Editing an antibody Fv against a bacterial DUF7660 domain-containing protein

The most distinctive residue of this site is a loop tyrosine on the target, a bacterial DUF7660 domain-containing protein, which both chains of the starting Fv close around. All structures and binding effects here are computed estimates, untested by experiment.

Target sequence: MSGSDDLDELLERVNDEQSFIAFIQALGADFALERTMNEPLSPYGLGALGWENGSVDAFLEAAGAWAIDSSRLVGADVSSANVWQRCASILLAGKFYE

Starting Fv: VH: EVQLVQSGAEVKKPGSSVKVSCKASGGRLRFLTLSWVRQAPGQGLEWMGVIIDILRIINYAQKFQGRVTITADESTSTAYMELSSLRSEDTAVYYCARSLRVRRFGGLAYWGQGTLVTVSS VL: NFMLTQPHSVSESPGKTVTISCTRSSGDIDDYHFQWYQQRPGSAPTTVIYEDDKRPSGVPDRFSGSIDSSSNSASLTISGLKTEDEADYYCQSHDYSIYNGVFGGGTKLTVL

Predicted complex (target, then binder):
Amino acid sequence: MSGSDDLDELLERVNDEQSFIAFIQALGADFALERTMNEPLSPYGLGALGWENGSVDAFLEAAGAWAIDSSRLVGADVSSANVWQRCASILLAGKFYE
Amino acid sequence: EVQLVQSGAEVKKPGSSVKVSCKASGGRLRFLTLSWVRQAPGQGLEWMGVIIDILRIINYAQKFQGRVTITADESTSTAYMELSSLRSEDTAVYYCARSLRVRRFGGLAYWGQGTLVTVSS
Amino acid sequence: NFMLTQPHSVSESPGKTVTISCTRSSGDIDDYHFQWYQQRPGSAPTTVIYEDDKRPSGVPDRFSGSIDSSSNSASLTISGLKTEDEADYYCQSHDYSIYNGVFGGGTKLTVL
């Protein structure tokens, strides 16, 4: 598994409930994969796939923060008619938006 | 794991522009916050600007506002810094550096190898 | 808009302790974070302290960082000095914007 590269490609294809569910499952698998990898942590204590948040509250706080910050951008995800992709983007930000 | 590889050294004439590339390998540029920092010979480090790709935010140091342009190409995971109207005092090593955090200030955790730009007539 | 002031140079003997200061010109230091970078000649900087007082793995524990609210300054302390510690040291901080990284002028550490 290539990690965050695969997640961003999946995100680009999210356009309905089925692709959104597939994305959620891939995001969860990405976290699980990092926890089972036998790779040394970075010098800053981060795993190989780049998860910053390992608890539900930290994850949701990061996702919410990105949702707020990104909603202020002209022509960004808010201008998209694709709400499924917007929700997936918010969840993806929970991984790393610190 | 994420490595930053910069383009090679350049020699430029005063009044021209230079565009330095910074390729992120082992990860996607979209998930990174990258800063550009320069260092003139015998001088200190000078922050030039930052791109926060996931927010599509670019901020420049006031000293470089109007002369520096930072861009990104997601398809190649490559960021670019272009400095225009070059002068001899722009001779420096130019670094790209990845921030530890995307949102919060956590320092520049990983540095590219540097690109020497020499401005001479 | 702020500046970070470091001494131009410091020197000390092997085995001794040195402290390099980094004074912030404006803004309450408790609202910000500080990083310290080491740079040897011909090399890119490397992080020795991040987020005020944390060390990346691989950086010896004789390197430590601290904040002094009364002087509005951060400090890098290196105990048990070794000749390999001879380098330039830069502090870095930020303001309230998402990112606005500012470096101190740098301190040349000489180990005699």

Numbering runs sequentially along each chain. That tyrosine, target Tyr44, meets heavy-chain Leu100, Ala109 and Tyr110 and light-chain Thr47, Tyr50 and Pro56. The heavy-chain loops also cover the target's aromatic patch of Trp66, Phe96 and Tyr97, while CDR-H3 arginines pair with target Glu52, Glu61 and Glu98.

With heavy-chain p.Arg30Lys and p.Phe31His in CDR-H1, predicted affinity increases over the starting design. Arg30 has no steady partner, whereas Lys30 lies against target Asp8 and forms a salt bridge with Glu12. His31 gives up phenylalanine's contact with target Leu92, keeps Phe96 and hydrogen-bonds to Asp8. Either edit could suit this acidic edge, and both carry forward as the current lead.

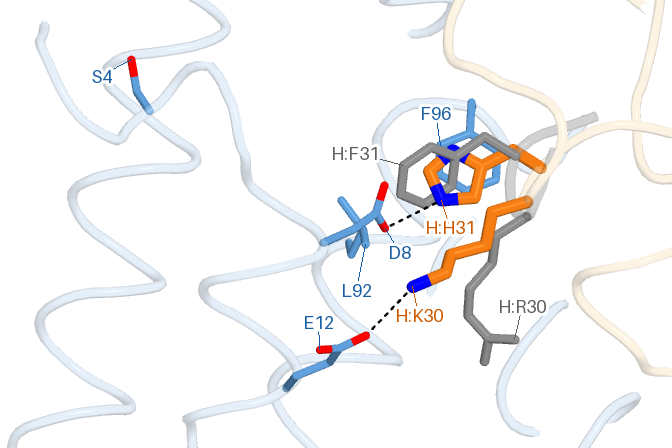
Heavy-chain p.Arg30Lys and p.Phe31His, old side chains gray and new ones orange, with target Asp8, Glu12, Leu92 and Phe96 in blue. In every panel, a dashed line is a polar contact in that particular model; only those that persist from model to model count as bonds in the text.

Given heavy-chain p.Lys30Arg and p.Arg101Gly, modelled binding drops sharply. The reversion loses the bridge to target Glu12, and glycine in CDR-H3 cannot replace Arg101's pairing with target Glu52 or its packing against Glu98. Heavy-chain Arg98 picks up Glu52, apparently without making up the difference.

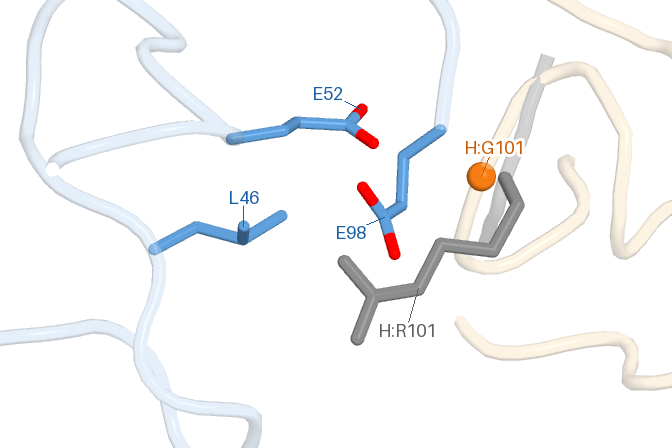
Heavy-chain p.Arg101Gly with target Leu46, Glu52 and Glu98.

Taken together, heavy-chain p.Ile54Val and p.Leu100Trp appear to disfavor binding in the model. In CDR-H2, Ile54 touches target Trp66, Phe96 and Tyr97, but the shorter valine keeps only Phe96 and loses the backbone hydrogen bond to Trp66. Trp100 rests on target Tyr44 as leucine does, finding no new partner for its bulk.

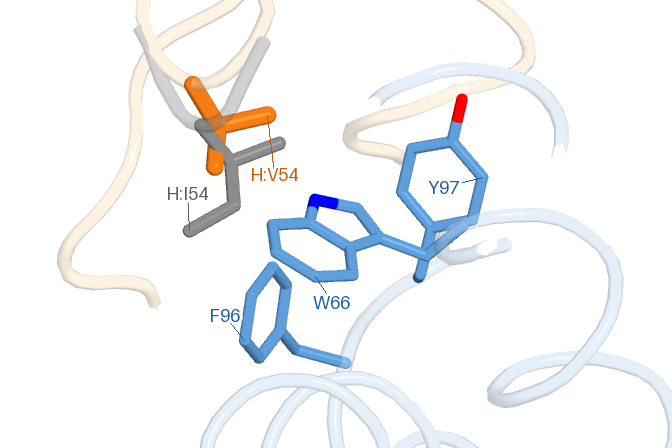
Heavy-chain p.Ile54Val with target Trp66, Phe96 and Tyr97.

Judged against the current lead, the mutant with heavy-chain p.Ile54Ala and light-chain p.Ser57Arg has about the same predicted hold, and is not kept. Ala54 sheds packing but retains the backbone bond to target Trp66, while Arg57 adds hydrogen bonds to the target backbone at Leu41 and Ser42. A loss and a gain may be cancelling.

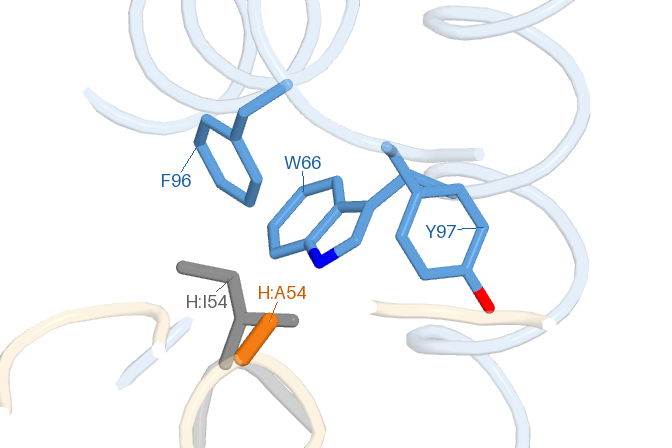
Heavy-chain p.Ile54Ala with target Trp66, Phe96 and Tyr97.

With heavy-chain p.Arg101Lys and light-chain p.Pro56Trp, computed affinity decreases greatly. Lysine keeps the charge but misses target Glu52, suggesting that arginine's reach or forked tip matters. Trp56 loses proline's seat on target Pro43 and Tyr44, and the Fv shifts, bringing CDR-H2 against target Ala76 and Asp77.

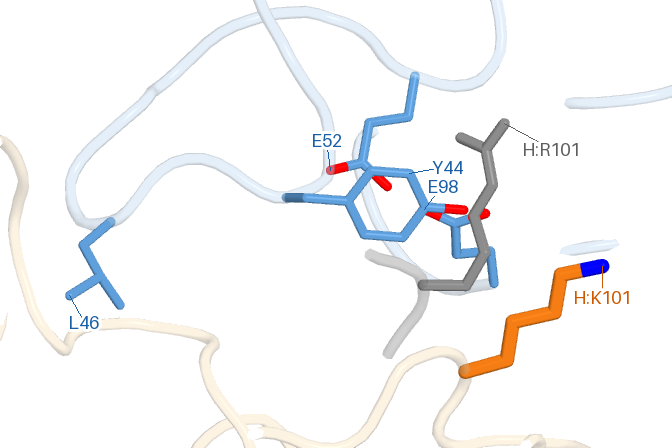
Heavy-chain p.Arg101Lys with target Tyr44, Glu52 and Glu98.

Given heavy-chain p.Arg103His and p.Arg104Tyr, expected binding falls steeply. In the current lead, both arginines make backbone hydrogen bonds with target Glu98, and Arg103 pairs with target Asp69. The mutant cannot be placed reliably, so its contacts are unknown, but removing positive charge beside an acidic surface is a plausible cause.

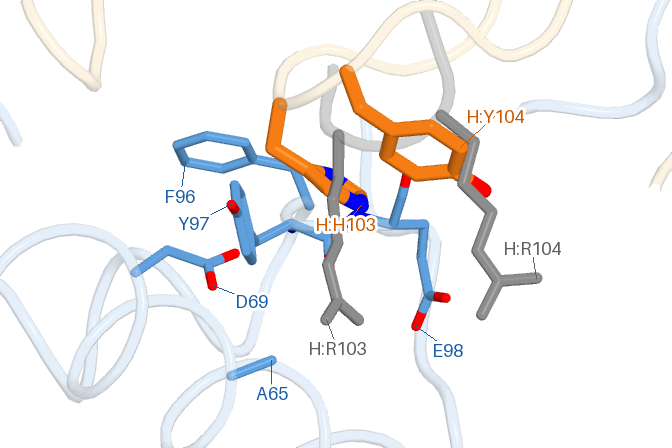
Heavy-chain p.Arg103His and p.Arg104Tyr, overlaid on the current lead's pose, with target Asp69, Tyr97 and Glu98.

As a pair, heavy-chain p.Arg104Leu and p.Ala109Ser are predicted to disfavor binding. Leu104 keeps the backbone bond to target Glu98 but no longer packs against it, and Ser109 engages target Tyr44 much as alanine does. The lost charge and packing may be responsible, though a hydroxyl beside the ring could also cost something.

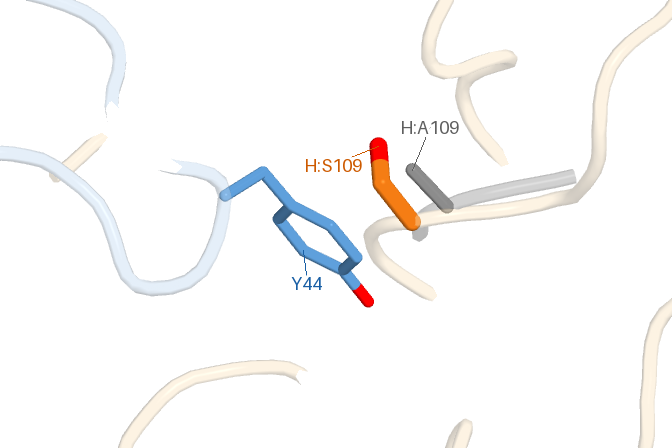
Heavy-chain p.Ala109Ser with target Tyr44.

Against the current lead, heavy-chain p.Leu55Lys with p.Tyr110Ile gives a looser modelled hold. Leu55 lies across target Asp69, Ser70 and Tyr97, whereas lysine keeps only Tyr97 and makes no salt bridge to the aspartate. Ile110 loses the aromatic contact with target Tyr44, so both patches give something up.

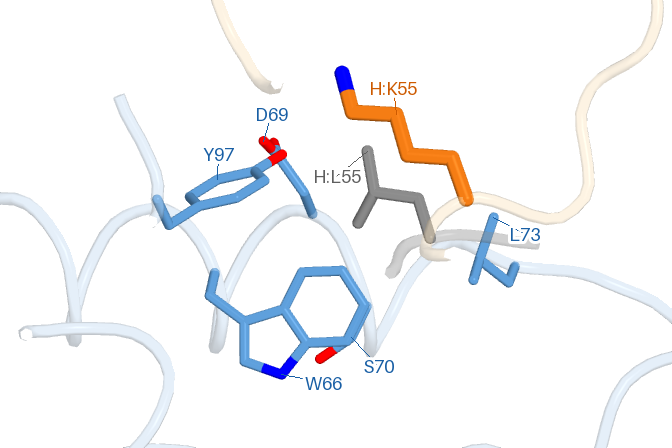
Heavy-chain p.Leu55Lys with target Asp69, Ser70 and Tyr97.

The heavy-chain p.Val102Phe mutant's predicted affinity decreases greatly. Phenylalanine touches target Phe96 and Tyr97 just as valine does, but heavy-chain Ile54 loses Tyr97 and its backbone bond to Trp66, and the bridge to target Glu12 goes too. A rigid ring here probably crowds CDR-H2 on the patch they share.

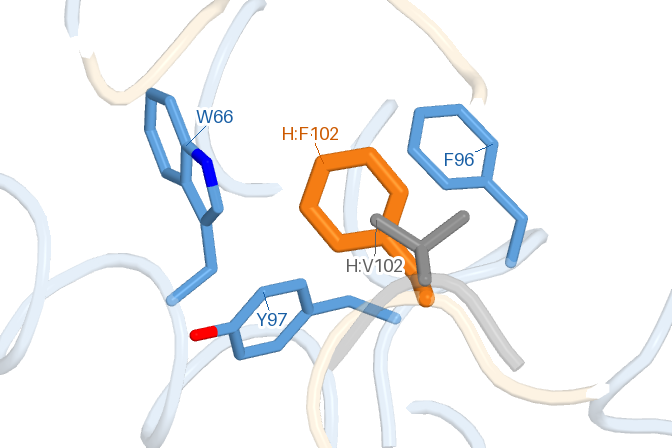
Heavy-chain p.Val102Phe with target Trp66, Phe96 and Tyr97.

Given heavy-chain p.Leu55Trp and p.Ala109Trp, computed binding drops sharply, and no dependable complex emerges. Leu55 fits against the target helix at Asp69 and Ser70, and little Ala109 sits directly against target Tyr44. Either spot may lack room for an indole.

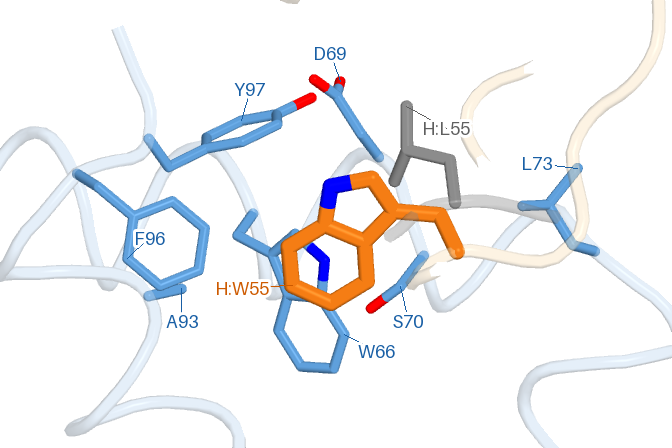
Heavy-chain p.Leu55Trp with target Trp66, Asp69, Ser70 and Tyr97.

Together, light-chain p.Tyr50Leu and p.Pro56Gly appear to disfavor modelled binding strongly. Framework Tyr50 and CDR-L2 Pro56 both press against target Tyr44, with the proline also meeting Pro43. The mutant's placement is uncertain, but removing both rings and loosening the backbone could dismantle this side of the tyrosine's pocket.

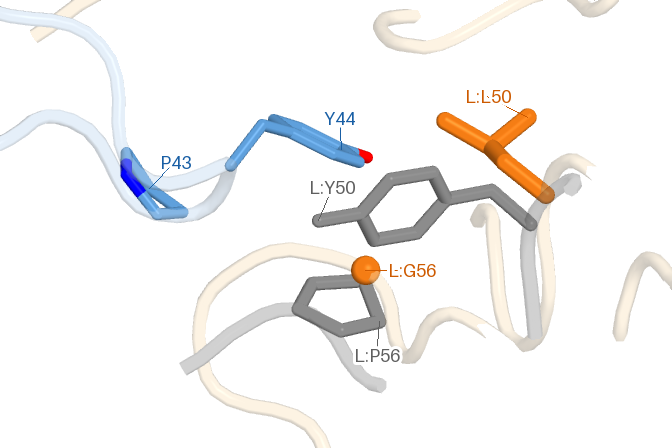
Light-chain p.Tyr50Leu and p.Pro56Gly with target Pro43 and Tyr44.

Compared with the current lead, heavy-chain p.Arg103Thr with light-chain p.Pro56Asp has a far looser predicted hold, again without a trustworthy pose. Threonine cannot reproduce the salt bridge to target Asp69, and aspartate puts a charge where proline offers target Pro43 and Tyr44 a nonpolar face. Either could account for the result.

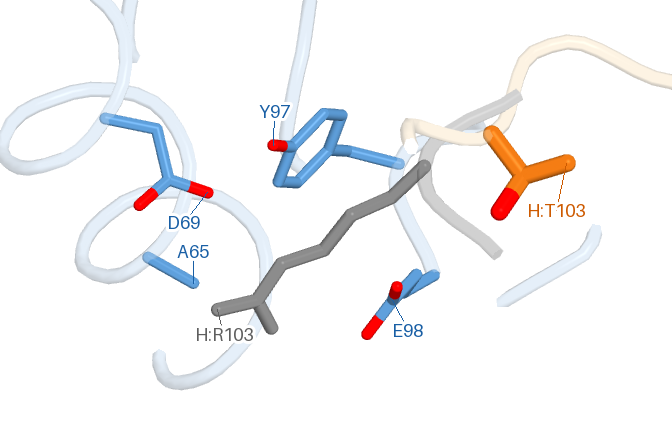
Heavy-chain p.Arg103Thr with target Ala65, Asp69, Tyr97 and Glu98.

The heavy-chain p.Leu55Tyr mutant's expected affinity decreases. Tyrosine leaves target Ser70, reaches Leu73 and Ala76, and hydrogen-bonds with Asp77 and Tyr97. However, heavy-chain Ile54 loses its bond to target Trp66 and its contact with Tyr97, and heavy-chain Val102 comes off target Phe96. The new contacts seem not to repay the disturbance to the aromatic patch.

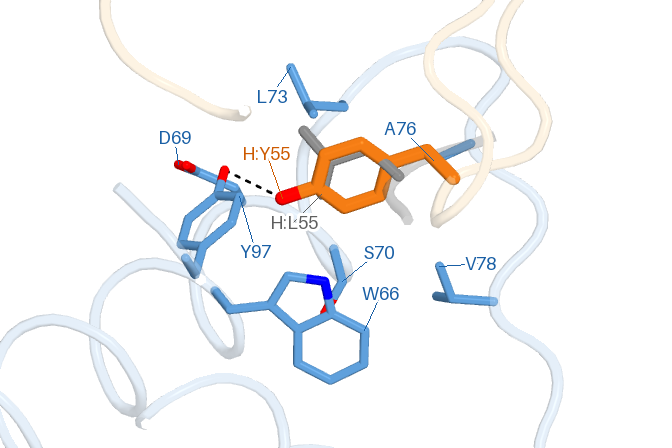
Heavy-chain p.Leu55Tyr with target Asp69, Leu73, Ala76 and Tyr97.

Given heavy-chain p.Arg56Ala and light-chain p.Pro56Gln, predicted binding falls steeply. The arginine only grazes target Gly75 and Ser79, and alanine has no steady partner. Glutamine loses target Pro43 but stays on Tyr44 and adds a hydrogen bond to it. These contacts do not explain so large a drop.

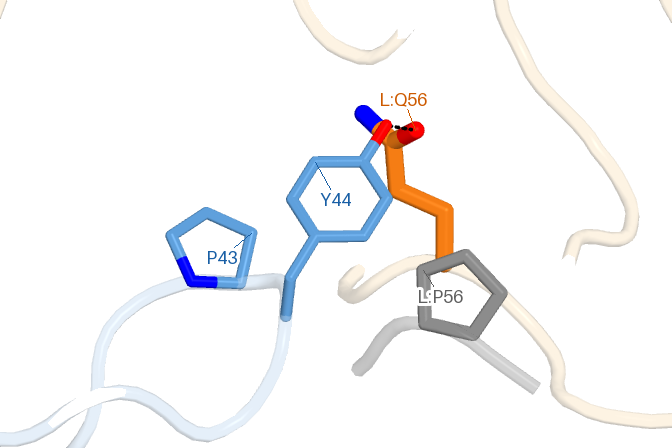
Light-chain p.Pro56Gln with target Pro43 and Tyr44.

Taken on its own, heavy-chain p.Val102Arg appears to favor binding in the model. Where valine only packs against target Phe96 and Tyr97, arginine keeps Phe96, hydrogen-bonds to the target backbone there and at Glu98, and forms a salt bridge with Glu52. Its flexible stem probably fits where phenylalanine's ring crowds. The edit joins the current lead, despite heavy-chain Lys30 losing its bridge to target Glu12.

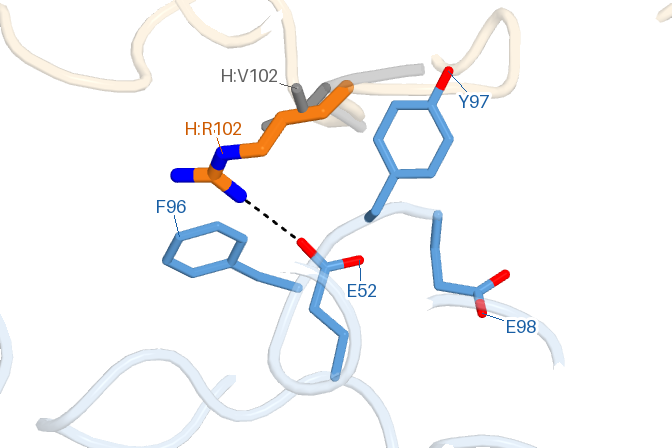
Heavy-chain p.Val102Arg with target Glu52, Phe96, Tyr97 and Glu98.

Judged against this updated lead, heavy-chain p.Leu55Tyr with p.Tyr110Gln has a far looser computed hold, and its position on the target is unresolved. Tyr55 is already unfavorable alone in the previous lead, and taking Tyr110's ring away from target Tyr44 may compound the damage.

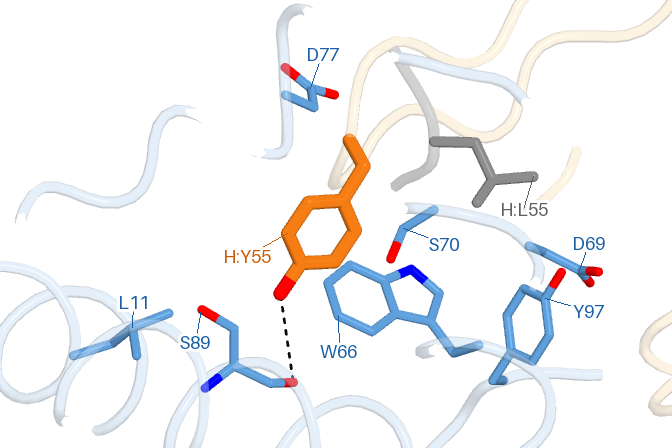
Heavy-chain p.Leu55Tyr with target Trp66, Asp69, Ser70 and Tyr97.

With heavy-chain p.Ile54Met and light-chain p.Ile98Arg, predicted affinity increases. Methionine preserves isoleucine's contacts with the aromatic patch and also reaches target Ala93, as suits a longer, unbranched chain. In CDR-L3, Ile98 has no steady partner, while Arg98 just brushes target Asp69 and may add some electrostatic attraction. Both edits enter the current lead.

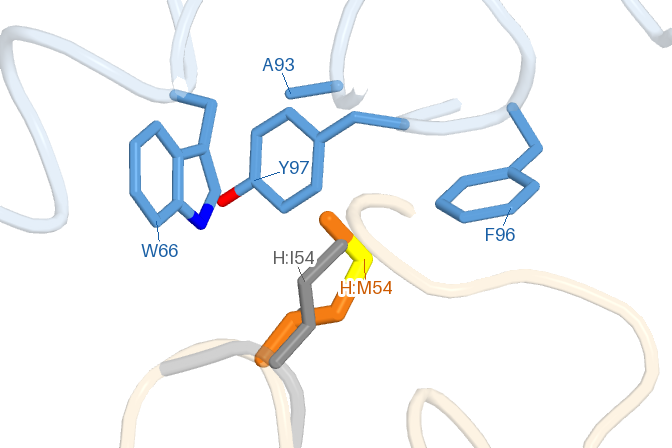
Heavy-chain p.Ile54Met with target Trp66, Ala93, Phe96 and Tyr97.

Given heavy-chain p.Tyr110Lys and light-chain p.Arg98Gln, modelled binding drops. Lys110 loses target Tyr44, and Gln98 gives up both the charge and the faint contact with target Asp69. Heavy-chain Arg102 and Arg104 also stop packing against target Tyr97 and Glu98, respectively, suggesting that the disturbance spreads along CDR-H3.

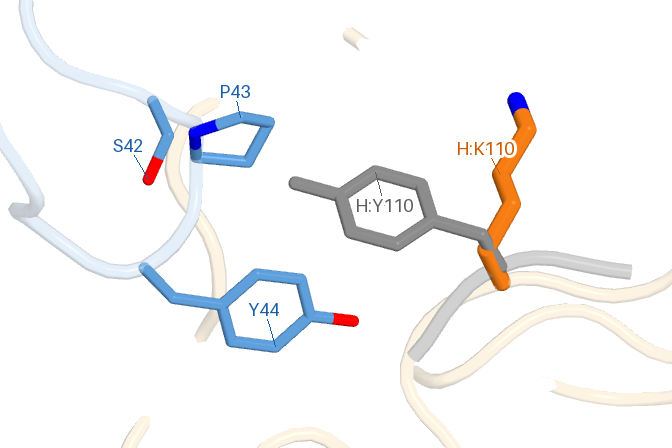
Heavy-chain p.Tyr110Lys with target Ser42, Pro43 and Tyr44.

The best design overall carries heavy-chain p.Arg30Lys, p.Phe31His, p.Ile54Met and p.Val102Arg plus light-chain p.Ile98Arg. It is predicted to bind far better than the start, with a confidently modelled interface.

Final Fv: VH: EVQLVQSGAEVKKPGSSVKVSCKASGGRLKHLTLSWVRQAPGQGLEWMGVIIDMLRIINYAQKFQGRVTITADESTSTAYMELSSLRSEDTAVYYCARSLRRRRFGGLAYWGQGTLVTVSS VL: NFMLTQPHSVSESPGKTVTISCTRSSGDIDDYHFQWYQQRPGSAPTTVIYEDDKRPSGVPDRFSGSIDSSSNSASLTISGLKTEDEADYYCQSHDYSRYNGVFGGGTKLTVL

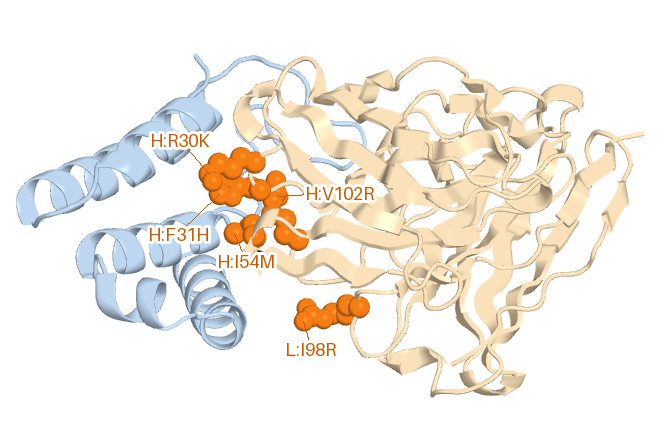
The final complex, target pale blue and binder pale orange, with side chains that differ from the start as orange spheres.

For this target, the predictions favor arginines at heavy-chain 101 through 104, pairing with target Glu52 and Glu61 and holding Glu98 through the backbone. On the aromatic patch they favor a long, flexible nonpolar residue at heavy-chain 54 with leucine at 55, and near target Asp8, lysine and histidine at heavy-chain 30 and 31. Only Arg102's benefit is isolated, since the other gains come in pairs.

They also favor leaving the pocket around target Tyr44 intact, with small Ala109 and aromatic Tyr110 on the heavy chain and the rings of Tyr50 and Pro56 on the light chain, though that evidence also comes from paired edits. They argue against stripping charge from CDR-H3 and against aromatic bulk at heavy-chain 55 or 102, where a side chain can keep or gain contacts while costing its neighbors theirs.